# Side-chain replacements in a minibinder against dihydrofolate reductase

The target is bacterial dihydrofolate reductase: MRISAIAAIDQRGVLGKNNTIPWHLPADLKYFKKITLNHAVVMGSKTYASIGKPLPHRTNIILSKNPKYSAEGCLVFSSPKESIDYAKNHGIEEFFVIGGAQIFKAFWPSITKIYLTKIDTIVEGGDTWFPSLGSEWTLTNSDCFTADEKNPYDYCFCEYIKHNG

The starting minibinder is: ELSEEKEERLEELAEFYFDRFRKRLEELRKESKDGKPLSKETVRAVYFTFLNTFILVDDDDIYDEFEDLAKEEYEKVLKELQ

Predicted complex (target, then binder):
């Protein structure tokens, strides 16, 4: 089973501000849907609260340490290990970590591929960041696009794989 | 232009998202203990979150119609904050 991260960041690595995504970039959302469709997605309870419904055609997993937490249409686990064990036992081929920042940090040792959208903007007052990529990560694909009427930023879809030394 | 089914779905989705939008803003206002009104930047970020969620979860076929309604609601909220 592959464990992948998927995220979008500004020029400084910002993921969000005040538990919101501070841009509207439909092309990135369509890319996110295409990449994650028919796979498992794992997120924190704050990220799920901002979405408000399960993502269709995906196995939705929420991490919460609150034993009373539940969400209709979602699986709830208290640790990364429990969620990974579930995914392995159910034949899940790719497991997508979709945020927030604490969830990316919790899964970081297990992540071996990153889908990273780099958006050509600077978010003032950003309060959540994607982890820094060290030399163990190799850029394997970069597709860049200019702004248009519906997508008001330049952006690149980047893929990274973890290098074994 | 929209079928009766899509018009009904649009109304249901608009009600769902606009209620959540306003509830989220009230939540943020209460968390601010200094009594200041929410900034335009904060309101816009919350607005984008709900547009983004619509694309991720709901019907792409009616997004343009939803966005038109959502923009009207967003502008009403900005005026209410003045």
């Amino acid at each position: 089973m592959r464990i992948s991260a998927i995220a979008a960041i500004d020029q400084r690595g910002v993921l969000g501000k005040n538990n919101t995504i501070p841009w509207h970039l439909p092309a990135d959302l369509k890319y996110f849907k295409k990449i994650t469709l028919n796979h498992a997605v794992v997120m924190g309870s704050k990220t799920y609260a901002s979405i408000g419904k399960p993502l269709p055609h995906r196995t939705n997993i929420i991490l919460s340490k609150n034993p009373k937490y539940s969400a209709e249409g979602c699986l709830v686990f208290s640790s990364p290990k429990e969620s990974i064990d579930y995914a392995k036992n159910h034949g899940i081929e790719e497991f997508f970590v979709i945020g927030g920042a604490q969830i990316f940090k919790a899964f970081w040792p297990s992540i071996t591929k990153i889908y990273l959208t780099k958006i050509d903007t600077i978010v003032e007052g950003g309060d959540t960041w994607f982890p820094s990529l060290g030399s163990e990560w190799t850029l394997t694909n970069s597709d860049c696009f200019t702004a248009d009427e519906k997508n008001p930023y330049d952006y690149c879809f980047c893929e990274y794989i973890k290098h074994n030394g | 232009e929209l079928s009766e089914e899509k018009e009904e779905r649009l109304e249901e989705l608009a009600e769902f998202y606009f209620d959540r939008f306003r509830k989220r803003l009230e939540e943020l206002r209460k968390e601010s203990k200094d009594g200041k009104p929410l900034s335009k930047e904060t309101v816009r970020a919350v607005y984008f979150t709900f547009l983004n969620t619509f694309i991720l979860v709901d019907d792409d076929d009616i997004y343009d119609e939803f966005e038109d309604l959502a923009k009207e609601e967003y502008e009403k909220v900005l005026k209410e904050l003045q």

All structures and binding outcomes described here are computed predictions, and none comes from an experiment.

## The binder's first two helices

The first mutant carries the binder replacement R20K, and predicted binding is essentially unchanged. From helix 1, arginine and lysine alike only graze target A49, S50, I51 and G52. The exchange preserves a long, positively charged side chain, and the starting sequence remains the working design.

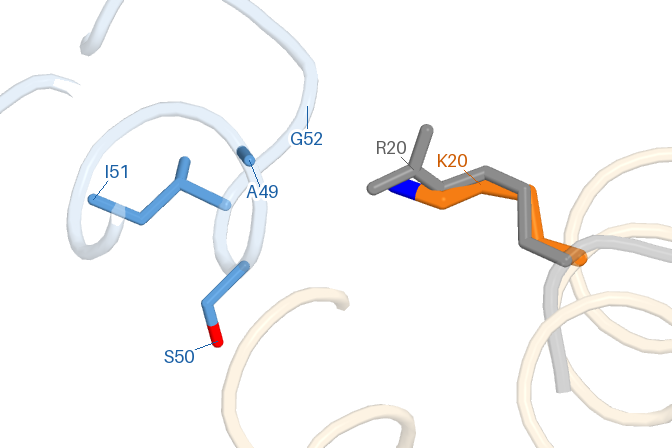
R20K beside target A49, S50, I51 and G52, with the old side chain in gray, the new one in orange and target residues in blue. Dashes in these pictures mark polar contacts in a single prediction; only those that persist from model to model count as bonds in the text.

Combining F48L, T49E, I55E and D60E gives a predicted loss. In helix 2, L48 gives up phenylalanine's packing against target W23 and H24, while E55 puts a charge beside nonpolar target P26 and L29 and loses a backbone hydrogen bond to K33. Binder E49 gains a hydrogen bond to target S50, and loop residue E60 makes no lasting contact. Poorer hydrophobic packing is a plausible cause, but no replacement is isolated and none is kept.

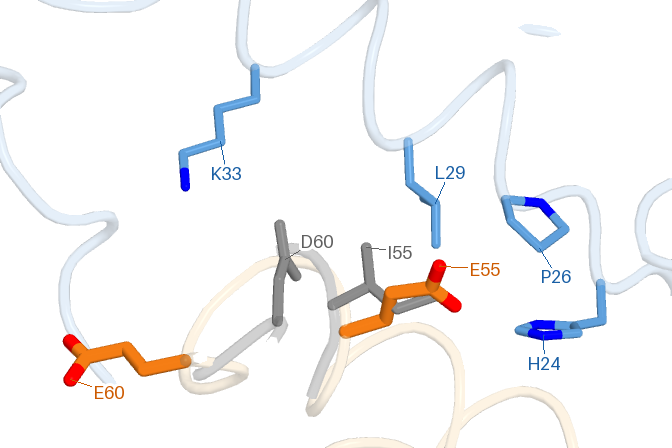
I55E and D60E with target H24, P26, L29 and K33.

The I55M mutant is predicted to bind better and becomes the working design. Methionine preserves isoleucine's contacts with target P26 and L29 and the backbone hydrogen bond to K33, and it also reaches target K30. Its longer, unbranched side chain probably follows this target helix more closely, without the charge that glutamate brings.

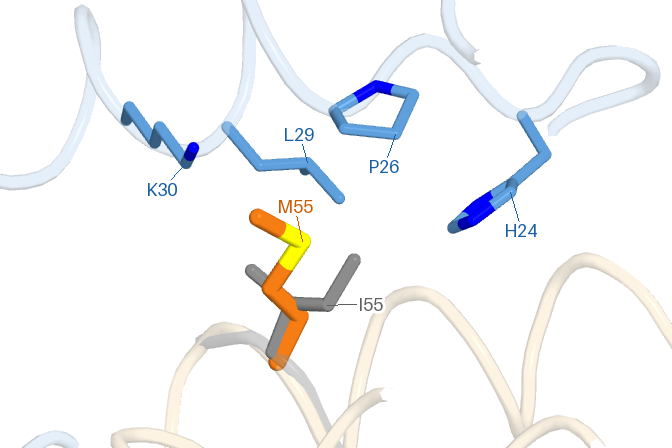
I55M with target H24, P26, L29 and K30.

R24M leaves predicted binding about the same and is not retained. In helix 1, arginine skims target loop residues N18 and N19, and methionine adds only a glancing contact with T20. The positive charge appears to contribute little in this setting.

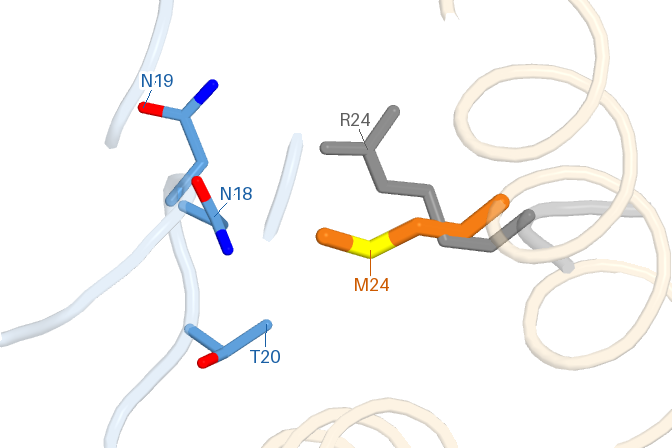
R24M beside target N18, N19 and T20.

With V57F, the binder is less likely to bind, by the model. Valine, at the end of helix 2, rests against target K53, whereas phenylalanine spreads across I51, K53, P54, L55 and P56. Meanwhile, binder D58 switches its salt bridge from target K53 to K33. The ring may disturb the local fit enough to outweigh its broader contact, and valine stays.

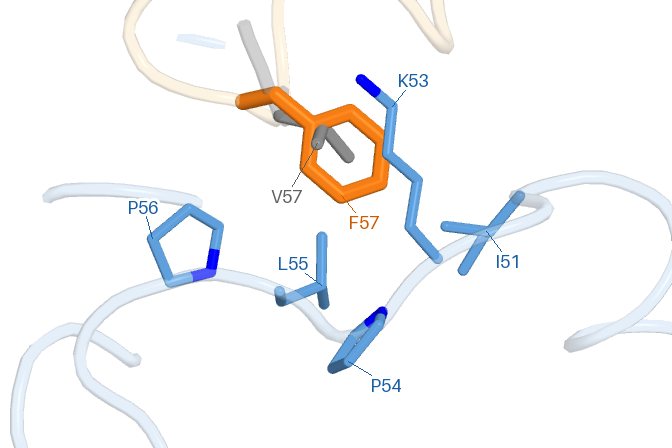
V57F with target I51, K53, P54, L55 and P56.

A45P brings neither a predicted gain nor a loss. Both residues lie against target T20. Proline often disrupts helices, but it seems tolerated at this early position in helix 2. The working design keeps alanine.

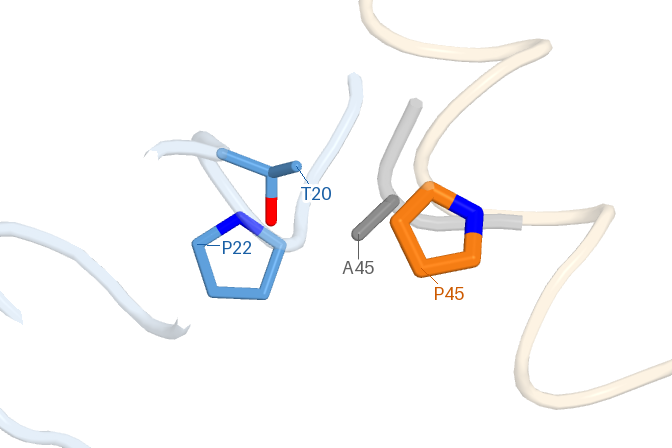
A45P beside target T20 and P22.

## Around target W23, H24 and K53

Predicted binding is reduced when V46I, N52Q, V57A and D64G are made together, and the set is discarded. Binder N52, in helix 2, hydrogen bonds to the target's W23 backbone and to H24. The longer glutamine keeps the W23 bond and reaches I21, but loses the H24 bond. In helix 3, G64 removes a salt bridge to target K150, while binder I46 and A57 retain their predecessors' partners. Either lost polar interaction could contribute.

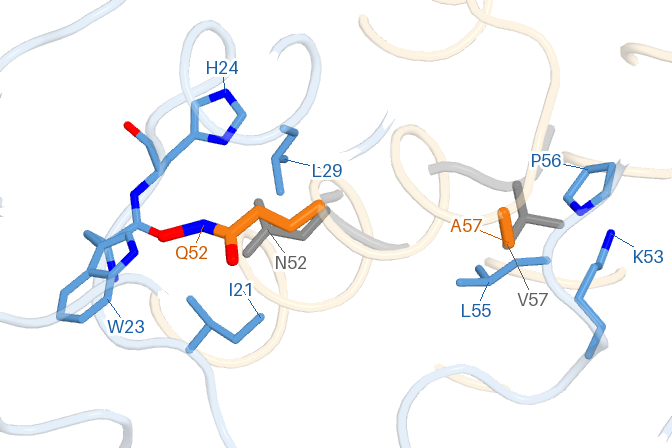
N52Q and V57A with target I21, W23, H24, L29, K53, L55 and P56.

A mutant bearing Y17Q, N52Q, L56A and V57A is predicted to bind worse. Binder Q52 again lacks the bond to target H24. Shortening binder L56 removes its hydrophobic contact with target L29 and F32, and A57 no longer rests on target K53. Position 17 of helix 1 remains peripheral. Helix 2 seems to lose both polar and nonpolar support, although the effects cannot be separated, and the working design stands.

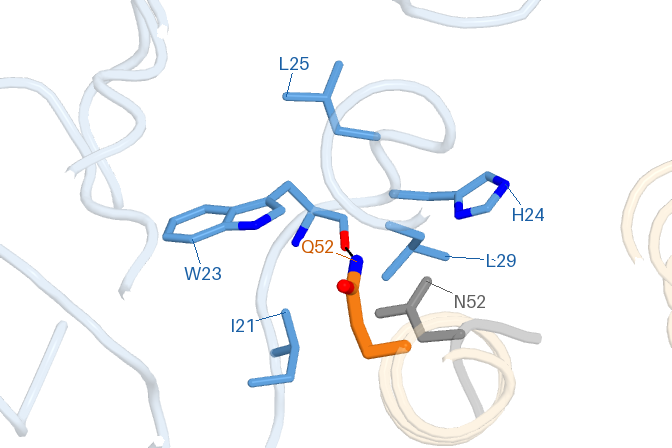
N52Q with target I21, W23, H24, L25 and L29.

Y63W has no appreciable effect on predicted binding. The tyrosine in helix 3 hydrogen bonds to target H24, whereas tryptophan lies against that histidine. Binder M55 also gains contact with H24 while losing target K30, and the salt bridge from binder D64 to target K150 disappears. These changes may roughly cancel, and tyrosine is retained.

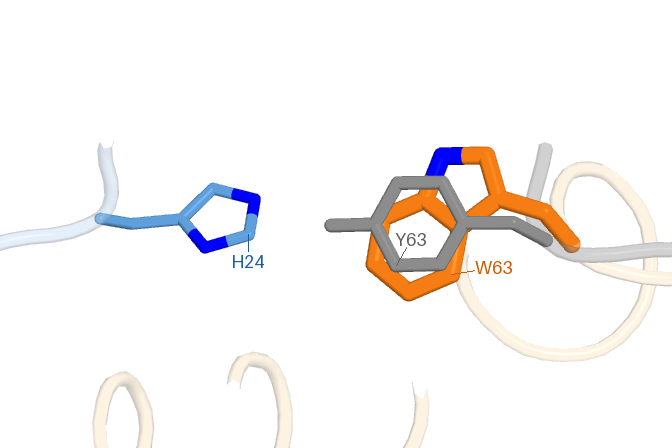
Y63W beside target H24.

N52K produces a large predicted loss and is rejected. Lysine still touches target L29 and reaches I21 and S50, but forfeits the hydrogen bonds to W23 and H24. Binder M55 also loses its contact with target P26 and its backbone bond to K33. Together with the glutamine mutants, this single replacement suggests that the site needs asparagine's short amide, whose geometry longer polar side chains do not reproduce.

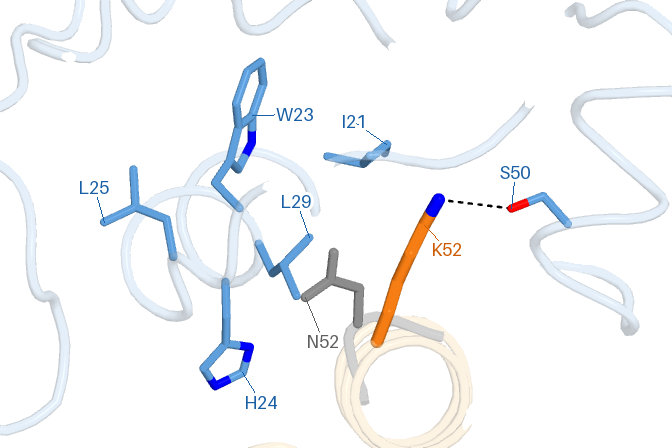
N52K with target I21, W23, H24, L25, L29 and S50.

## The binder's connecting loop and flanking helices

L38V yields a large predicted gain and joins M55 in the working design. Neither leucine nor valine makes lasting contact with the target from this loop between helices 1 and 2. Elsewhere, binder F16 gains contact with target G52, and binder Y17 hydrogen bonds to the target's I51 backbone and leans on K53. Salt bridges to target K53 and K150 are lost. The smaller residue may let helix 1 settle differently, but no direct contact explains the gain.

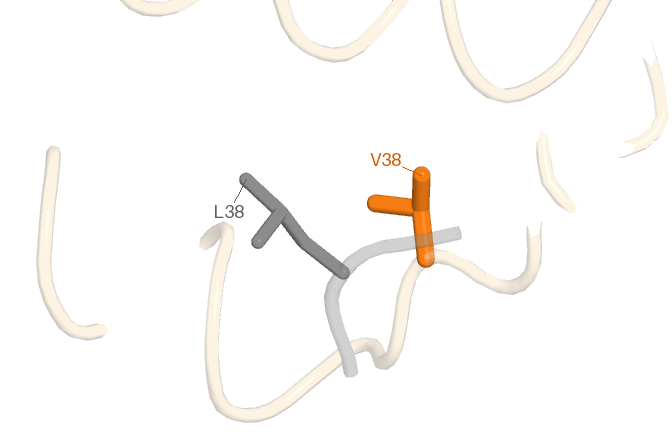
L38V in the binder, with no target residue near enough to be drawn.

The combination of R9F, L13E, T53L and V57M is much less likely to bind, by the model. Binder E13 forms a salt bridge with target K53, L53 adds contact with target S50, and M57 adds target L55, while F9 loses a faint contact with target P56. However, binder Y17, E41 and D59 lose their respective interactions with target K53, K17 and P56. The contacts do not clearly account for so large a loss, and none of the replacements is kept.

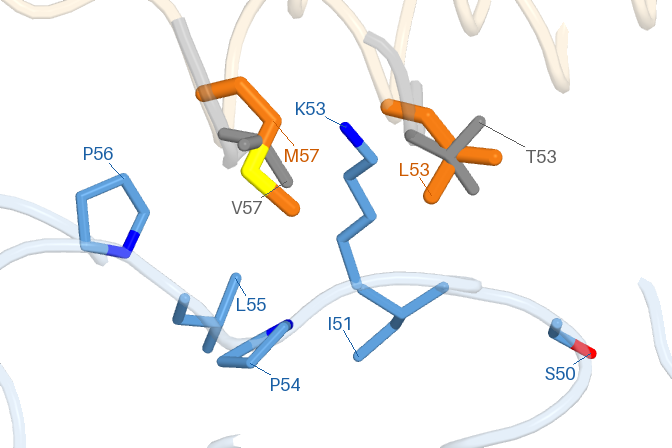
V57M and T53L with target S50, I51, K53, P54, L55 and P56.

Predicted binding is unchanged by E41D. Near the start of helix 2, either acid forms a salt bridge with target K17, so this pairing appears to tolerate a shorter side chain. Glutamate remains in place.

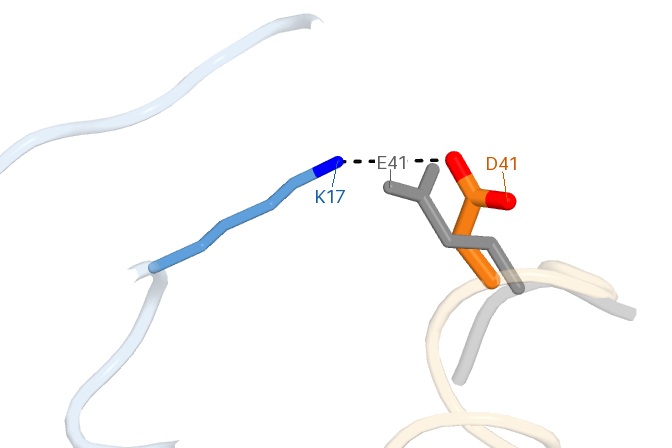
E41D beside target K17.

Together, R9F, F16R, E41Q and V57I sharply reduce predicted binding and are set aside. Binder R16 abandons the ring's contacts with target G52 and K53, neutral Q41 loses the salt bridge to target K17, I57 sits only loosely against the target, and F9 makes no stable contact. Binder Y17 and R20 also lose hydrogen bonds to the target backbone. Helix 1 seems to loosen its hold, though no single replacement can be blamed.

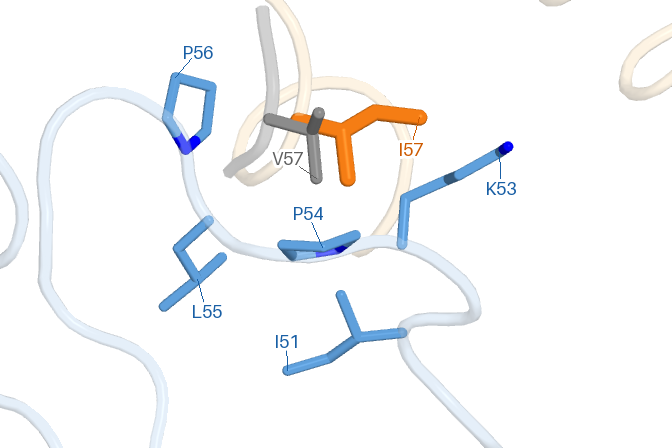
V57I with target I51, K53, P54, L55 and P56.

The P37K mutant is about as likely to bind as the working design, by the model, and is not adopted. Neither residue engages the target from this loop position. Although it adjoins binder V38, it appears indifferent to this change in flexibility and charge.

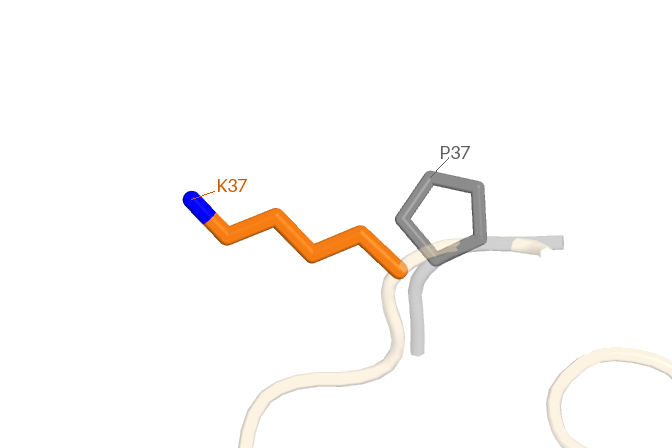
P37K in the binder, with no target residue close enough to show.

R9K makes no real difference to predicted binding. Arginine in helix 1 only brushes target P56, and lysine lacks even that contact. Such a marginal interaction is probably dispensable, and the working design is left as it is.

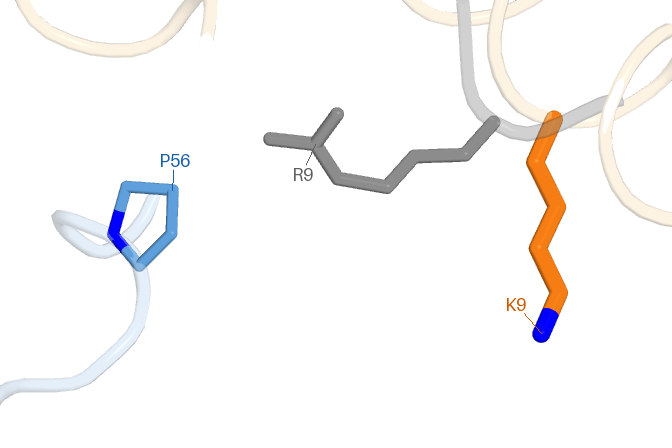
R9K near target P56.

## Helix 2 and the target surface from P22 to I51

F48V is predicted to bind worse, so phenylalanine stays. Its ring covers target P22, W23 and H24, whereas valine reaches only H24. Binder Y17, E41 and V57 also lose contacts, although L13 gains one. Leucine likewise loses packing here in the earlier combined mutant, which suggests that this target loop prefers a broad aromatic face to a smaller aliphatic group.

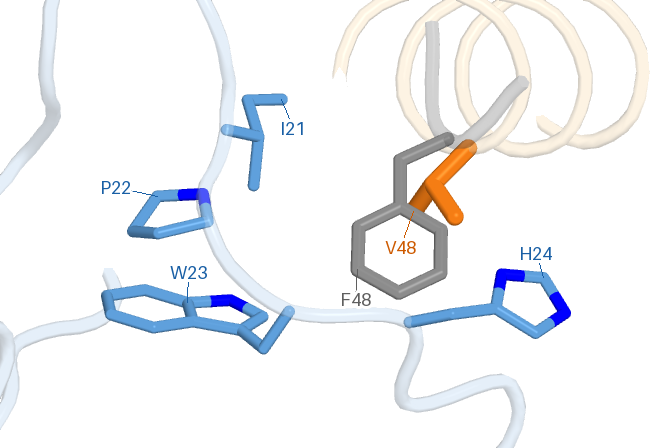
F48V with target I21, P22, W23 and H24.

With L25V, R29K, T42D and T53N, predicted binding is improved, and all four enter the working design. Binder N53 preserves threonine's contact with target I51 and adds hydrogen bonds to the backbone and side chain of S50. The other replaced positions have no lasting target contact before or after. Elsewhere, binder R24 gains a bond to the target's N18 backbone, while the salt bridge to target K17 is among the contacts lost. The new amide offers the most direct explanation, but its effect is not isolated.

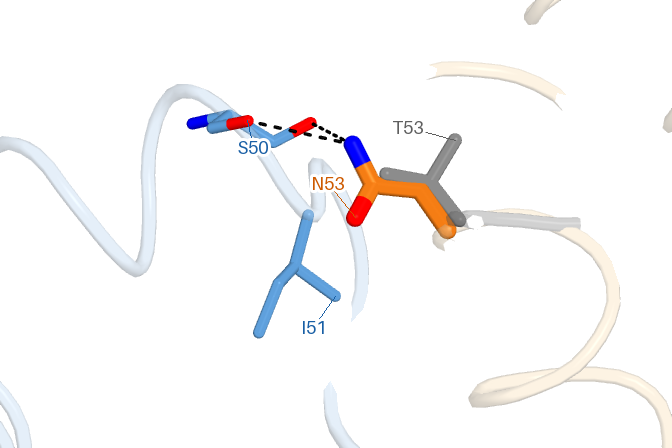
T53N beside target S50 and I51.

## The interface as a whole

The best design carries L25V, R29K, L38V, T42D, T53N and I55M. It is predicted to bind far better than the starting design, and its interface is modelled with confidence.

Its sequence is: ELSEEKEERLEELAEFYFDRFRKRVEELKKESKDGKPVSKEDVRAVYFTFLNNFMLVDDDDIYDEFEDLAKEEYEKVLKELQ

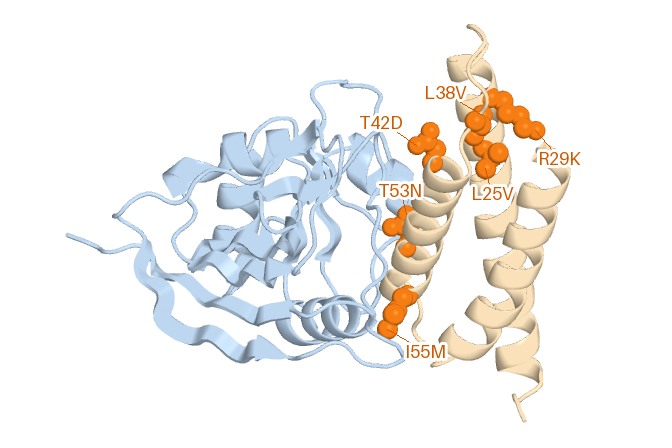
The final complex, with the target in pale blue, the binder in pale orange and side chains that differ from the start as orange spheres.

The predictions favor an interface centered on binder helix 2. Position 48 suits an aromatic ring over target P22, W23 and H24, and position 52 an asparagine that bonds to both W23 and H24. Methionine is preferred at 55, along target P26, L29 and K30, and a compact valine at 57, against target K53. Leucine at 56, beside target L29 and F32, and asparagine at 53, bonded to target S50, are also favored, although their support comes only from combined replacements.

Helix 1 complements this core, with binder F16 against target G52 and K53, and binder Y17, R20 and R24 bonding to the target backbone. Valine at binder position 38 gives a large predicted benefit without any stable target contact, so residues outside the interface also deserve attention.

The predictions argue against lengthening binder residue 52, shrinking 48 or placing a bulky ring at 57. Less certainly, they disfavor charge at 16 or 55 and truncation at 56. Extra contact alone is a poor guide: the favored designs extend the interface while preserving the aromatic packing and hydrogen bonds around target W23 and H24.